# Side-chain edits in a minibinder against a RimJ/RimL N-acetyltransferase

The target is a RimJ/RimL family protein N-acetyltransferase from Thermoactinomycetaceae, or possibly one domain of it. The site is largely helical, with adjoining loops, and the binder is a 74-residue minibinder.

Target sequence: MLNIRAVDIKDVDFIYYLRNDPEIAFWGSGKHGDTLLTRKEIEEIIINQRSTDRRRWFIIEVEDGYTEPHSIGMVTFRDFDRVARSVTIGMCLAKEYWGKGYGTQALRKFTDFLFQSYNLHRIQLDTFKGNERAIHTYKKCGFVQEGVLRQAFWTSNGYQDRVIIWAFV

Starting binder sequence: SSDEGLSPADLATFAKAKKDLKAALKKNGKLTKKSIEAIAKKYDIKIVALSPNRVVFMPKGDSGAYKKVNLDDD

Initially, three binder strands and a loop face the target's aromatic F14, Y16, Y17 and Y97 and its charged D13, D21, R39 and E96. All structures and outcomes come from computing and comparing models, not from measurement.

## Trial 1: K68A

With K68A in place, the binder is predicted to match the starting design. The lysine, on the binder's third strand, rests against target Y17, whereas alanine makes no lasting contact. That packing seems to contribute little here, and the starting sequence remains the working design.

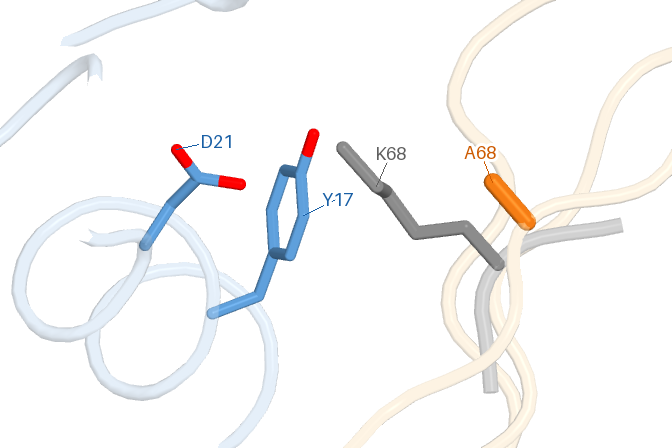
K68A is shown with the old side chain in gray, the new one in orange, and target Y17 and D21 in blue. Dashes in these pictures mark polar contacts in a single prediction; the text goes by what most predictions agree on, which may be fewer bonds.

## Trial 2: Y66F

Checked in silico, Y66F looks like a large upgrade. The binder's loop tyrosine lies against target Y17 and D21 and hydrogen-bonds to D21. Phenylalanine gives up that bond, keeps the packing and also reaches target P22, while binder K30 meets target T67. A plausible reading is that this patch suits a nonpolar ring, the hydroxyl costing more to strip of water than its bond repays. Y66F enters the working design.

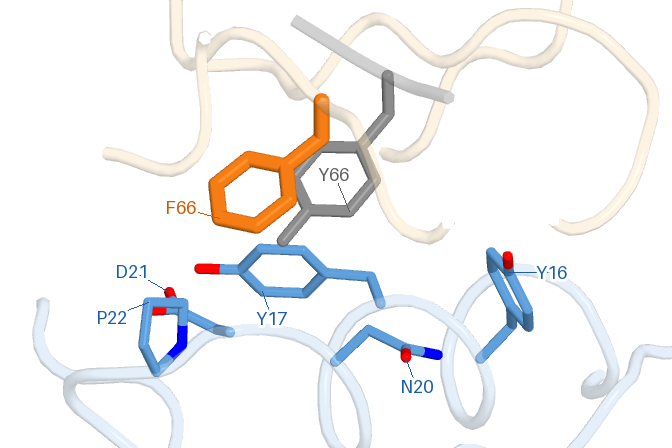
Y66F is shown with target Y16, Y17, N20, D21 and P22.

## Trial 3: K30I+L31Y

K30I+L31Y renders the binder far less potent in predicted binding. In this binder loop, position 30 moves from target T67 to target Y66. Position 31, which only grazed target E68, now packs against target Y66 and T67 and forms backbone hydrogen bonds with target Y66 and E68. However, the pose shifts, parting binder L50 from target Y17 and binder M58 from target Y16. These losses may outweigh the new contacts, though neither edit can be blamed alone. Both are discarded.

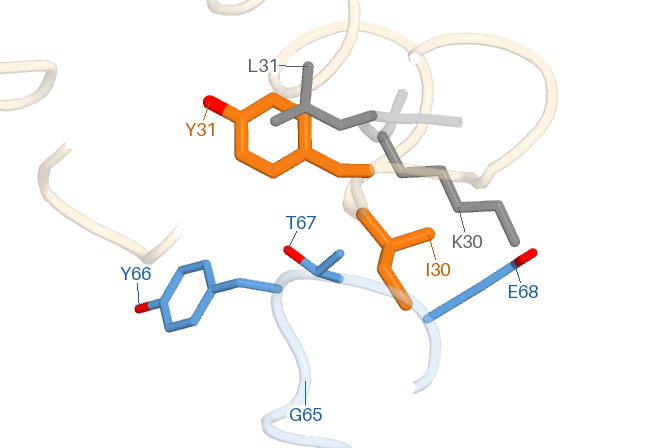
K30I+L31Y is shown with target G65, Y66, T67 and E68.

## Trial 4: D62F

Should D62F be made, recognition of the target is expected to deteriorate sharply. The binder's loop aspartate forms a salt bridge with target R39 and a hydrogen bond to its backbone. It also contacts target Y16 and T38, with a backbone hydrogen bond to Y16. With phenylalanine, the binder cannot be placed reliably, probably because a bulky, uncharged ring cannot sustain this polar network. D62 stays.

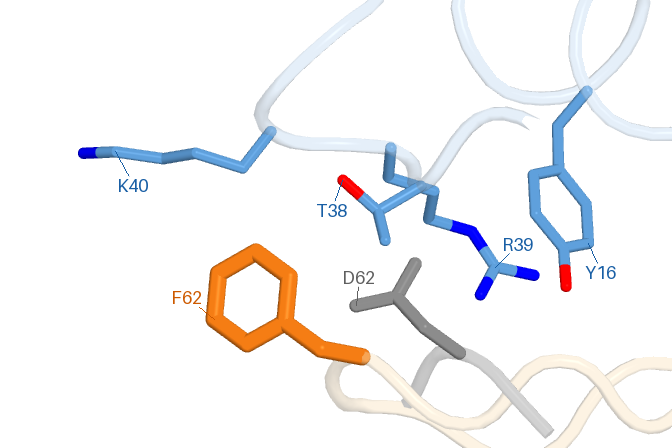
D62F is shown with target Y16, T38, R39 and K40.

## Trial 5: G64Q

Following G64Q, the modelled complex is less stable. The loop glycine makes a backbone hydrogen bond to target Y16, which glutamine merely brushes. Binder G61 and D62 also lose backbone bonds, to target R39 and Y16 respectively, although binder S63 gains one to R39. Glycine may permit a loop shape that a larger residue disturbs, and it is retained.

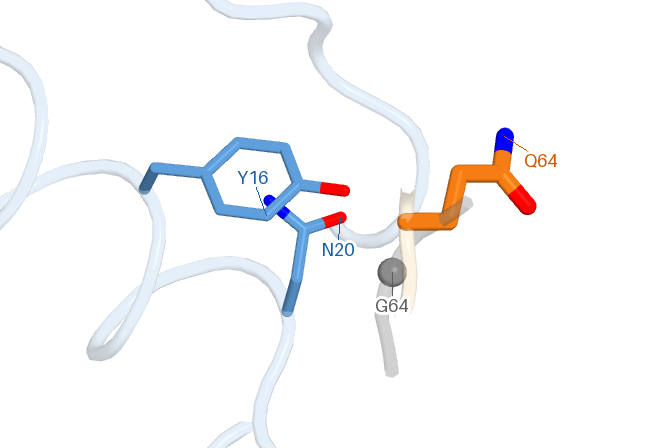
G64Q is shown with target Y16 and N20.

## Trial 6: F66V

For F66V, the predicted consequence is much weaker binding. The binder's phenylalanine spans target Y17, D21 and P22, while valine scarcely reaches Y17. A salt bridge from binder K68 to target E96 also disappears. Hydrophobicity alone appears insufficient without the ring's reach and flat face. The working design keeps F66.

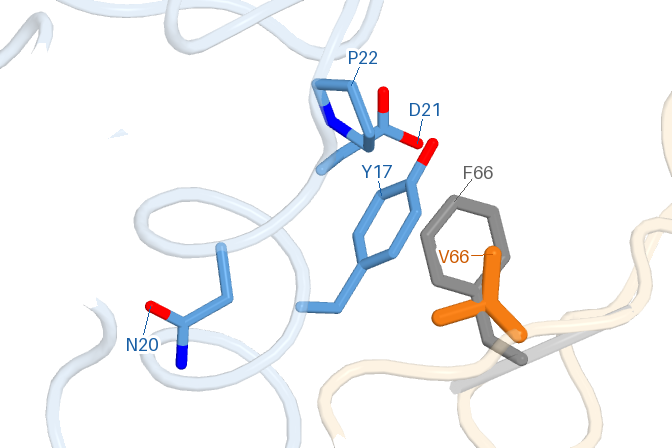
F66V is shown with target Y17, N20, D21 and P22.

## Trial 7: L31A

With L31A in place, the binder is predicted to underperform the working design. Leucine only skims target E68, whereas alanine contacts target T67 and makes backbone hydrogen bonds with target Y66 and E68. As in trial 3, binder L50 loses target Y17 and binder M58 loses target Y16. Both a larger and a smaller residue thus accompany the same trade, suggesting that engaging this target loop so closely costs more valuable packing. L31 stays.

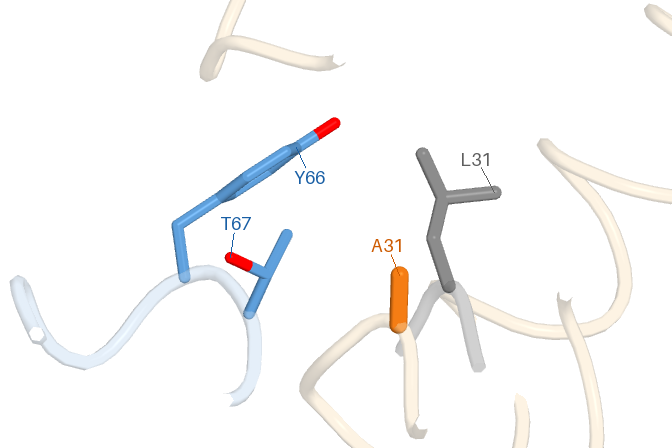
L31A is shown with target Y66 and T67.

## Trial 8: K60L

Evaluated computationally, K60L looks like neither an upgrade nor a downgrade. Neither lysine nor leucine at this binder loop position holds a contact with the target, which probably explains why removing the charge matters little. The edit is not carried forward.

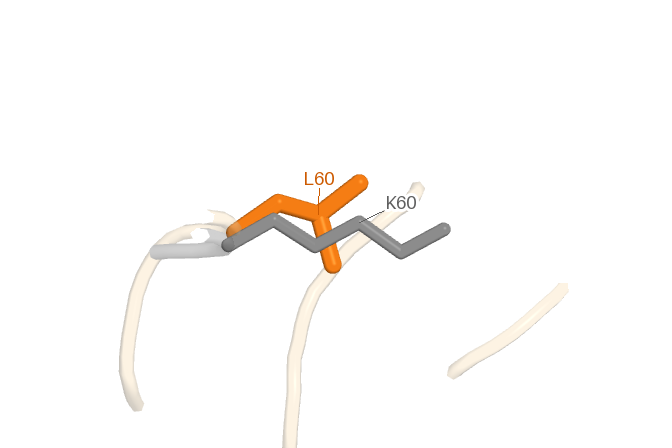
K60L is shown with no target residue close enough to draw.

## Trial 9: K46H+R54I

K46H+R54I renders the binder more potent in predicted binding. On the first strand, histidine replaces lysine's salt bridge to target D13 with a hydrogen bond and packs against both D13 and target R39. On the second, isoleucine gives up arginine's salt bridge to target E96 and touches it only lightly, while binder K68 gains packing there. A mostly neutral histidine may sit comfortably beside the positive R39, but the gain cannot be assigned to either edit. Both join the working design.

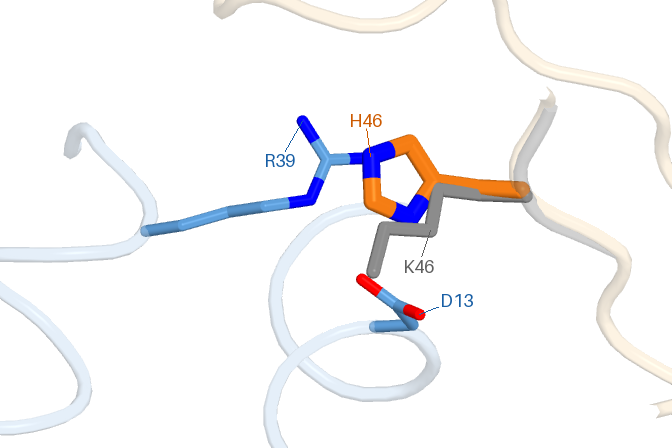
K46H is shown with target D13 and R39.

## Trial 10: H46R

Should H46R be made, recognition is expected to continue essentially unaltered. Arginine still lies against target D13, but loses the hydrogen bond and brings positive charge near target R39. Binder S63 gains a backbone bond to target Y16. The tie suggests that histidine is not uniquely suited here, which cautions against crediting it for trial 9. H46 remains.

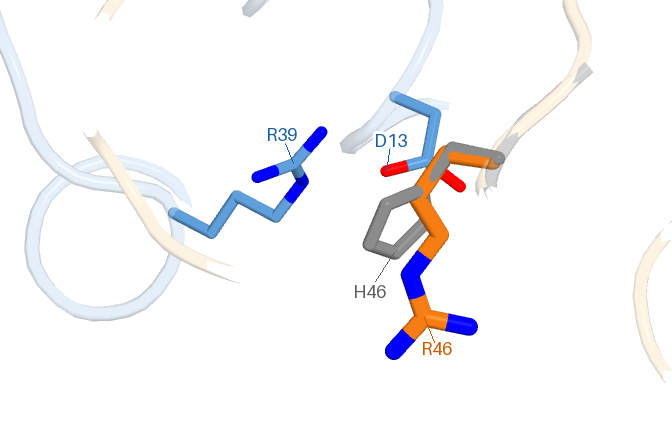
H46R is shown with target D13 and R39.

## Trial 11: K33D+H46R

Following K33D+H46R, the modelled complex is about equally stable. K33, on the binder's second helix, contacts target E68 through packing and a backbone hydrogen bond, but lies near the positive target K10. Aspartate loses those contacts and faces a like charge in E68. Binder R46 this time forms a salt bridge with target D13, still close to target R39. The effects may cancel or simply be small, and neither edit is kept.

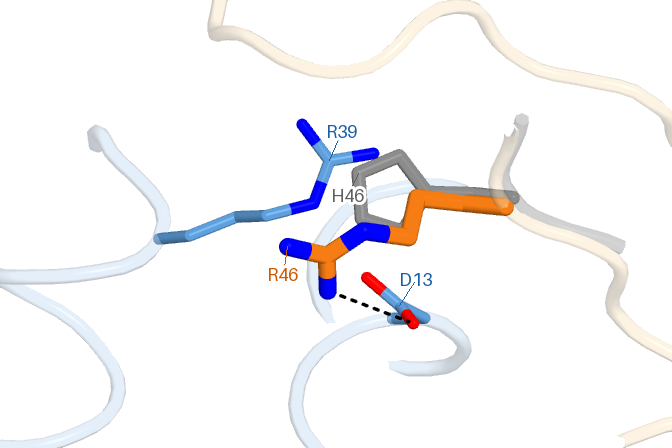
H46R is shown beside target D13 and R39.

## Trial 12: S51P

For S51P, the predicted consequence is improved binding. The loop serine hardly reaches target H70 and Y97, whereas proline settles against target T67 and H70, with a backbone hydrogen bond to Y97. Binder T32 and V48 gain contacts with target E68 and Y17 respectively, and binder L50 shifts its packing from target F14 to Y97. Proline probably adds nonpolar surface while stiffening the loop in a suitable shape. S51P joins the working design.

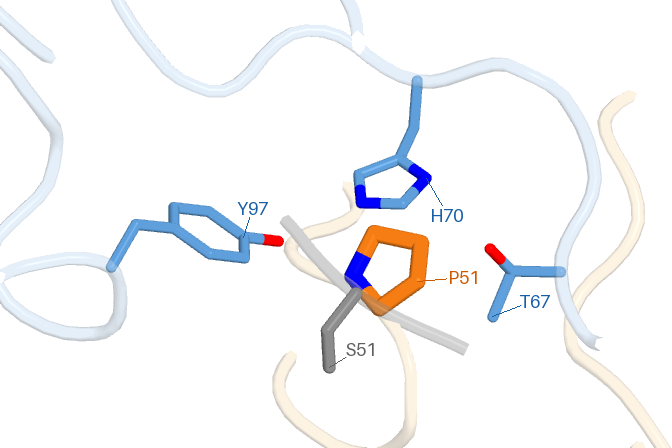
S51P is shown with target T67, H70 and Y97.

## Trial 13: F66Q+K68H

With F66Q+K68H in place, the binder is predicted to fall short of the working design. Like the original tyrosine, glutamine contacts target Y17 and hydrogen-bonds to target D21 but misses target P22. Histidine still lies against Y17, but loses lysine's hydrogen bond to it and replaces salt bridges to target D21 and E96 with hydrogen bonds. Either reduced nonpolar packing or lost charge pairing could be responsible. Both edits are dropped.

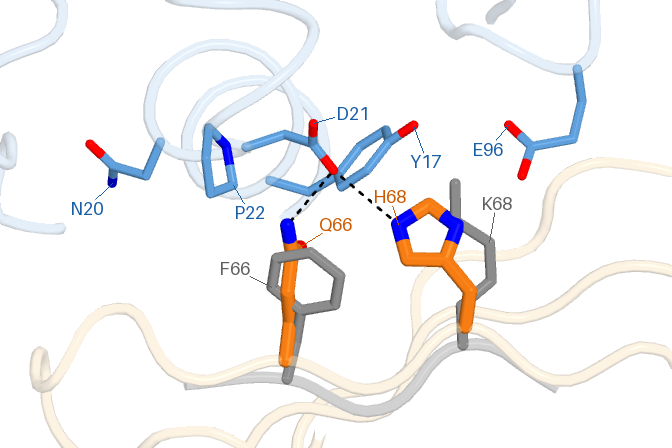
F66Q+K68H is shown with target Y17, N20, D21, P22 and E96.

## Trial 14: D62S+F66Y

Checked in silico, D62S+F66Y looks like a downgrade. Serine retains only a glancing contact with target Y16, losing aspartate's links to target T38 and R39. Tyrosine trades packing against target P22 for a hydrogen bond to target D21, and binder M58 leaves target Y17. Trials 2 and 4 suggest that both edits could contribute, though their shares are unresolved. Neither is adopted.

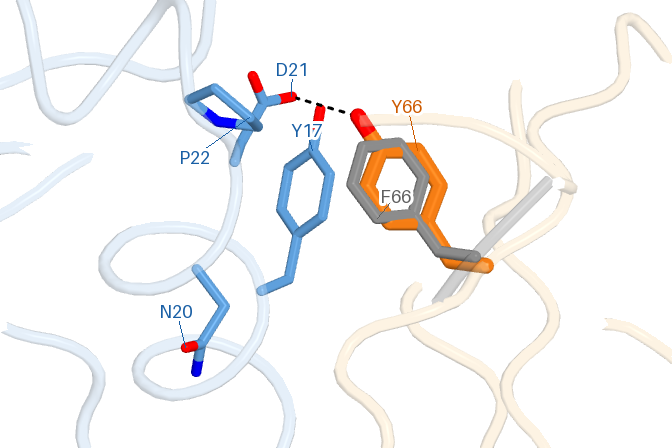
F66Y is shown with target Y17, N20, D21 and P22.

## Trial 15: D44G

D44G renders the binder neither more nor less potent in predicted binding. This loop position has no persistent target contact as either aspartate or glycine, so its charge and flexibility seem unimportant to the interface. The working design is unchanged.

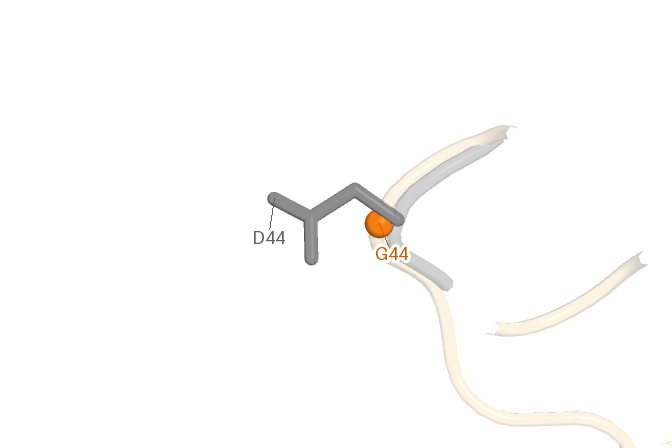
D44G is shown with no target residue near enough to draw.

## Trial 16: D3E

Should D3E be made, recognition is expected to stay about the same. The edit lengthens an acidic side chain near the binder's N-terminus, and neither version engages the target consistently. It is not carried forward.

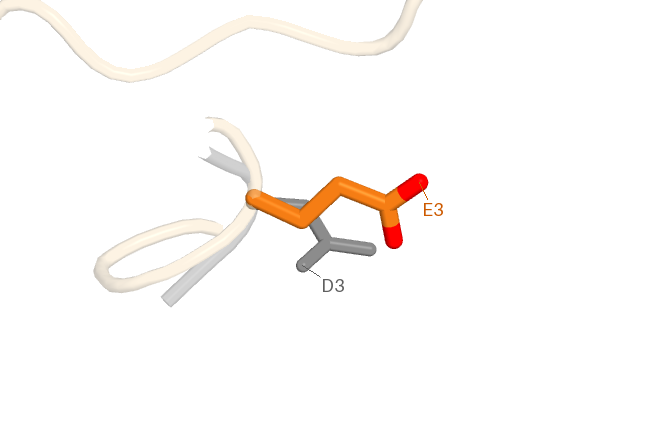
D3E is shown with no target residue close enough to include.

## The final design and what the target favors

The best design overall is that of trial 12. It carries K46H+S51P+R54I+Y66F and is predicted to bind far better than the starting design, with a confidently modelled interface.

Final binder sequence: SSDEGLSPADLATFAKAKKDLKAALKKNGKLTKKSIEAIAKKYDIHIVALPPNIVVFMPKGDSGAFKKVNLDDD

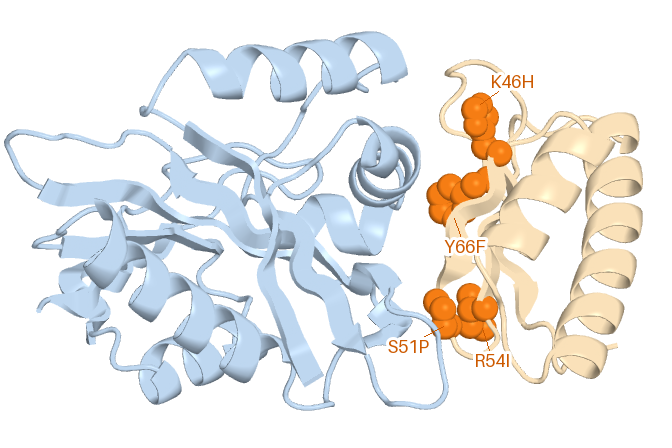
The final complex is shown with the target in pale blue, the binder in pale orange and side chains that differ from the start as orange spheres.

The predictions favor a nonpolar binder face over the target's aromatic residues, with binder V48, L50, V56 and M58 gathered around target Y17, although these four are never edited. At binder position 66 they favor phenylalanine, which reaches target P22, over tyrosine or valine. At position 51 they favor proline, set against target T67 and H70. In the binder loop facing target Y16 and R39, they prefer aspartate at 62 and glycine at 64. Binder H46 and I54 are favored as a pair near target D13 and E96, with arginine also tolerated at 46. Binder K68 pairs with target D21 and E96, but its own value is uncertain.

The predictions argue against removing the ring at binder position 66 or making it polar, disturbing the loop around positions 62 and 64, and gaining hydrogen bonds at position 31 at the expense of packing on target Y16 and Y17. The edits at binder positions 3, 44 and 60, which lack lasting target contacts, bring no predicted benefit.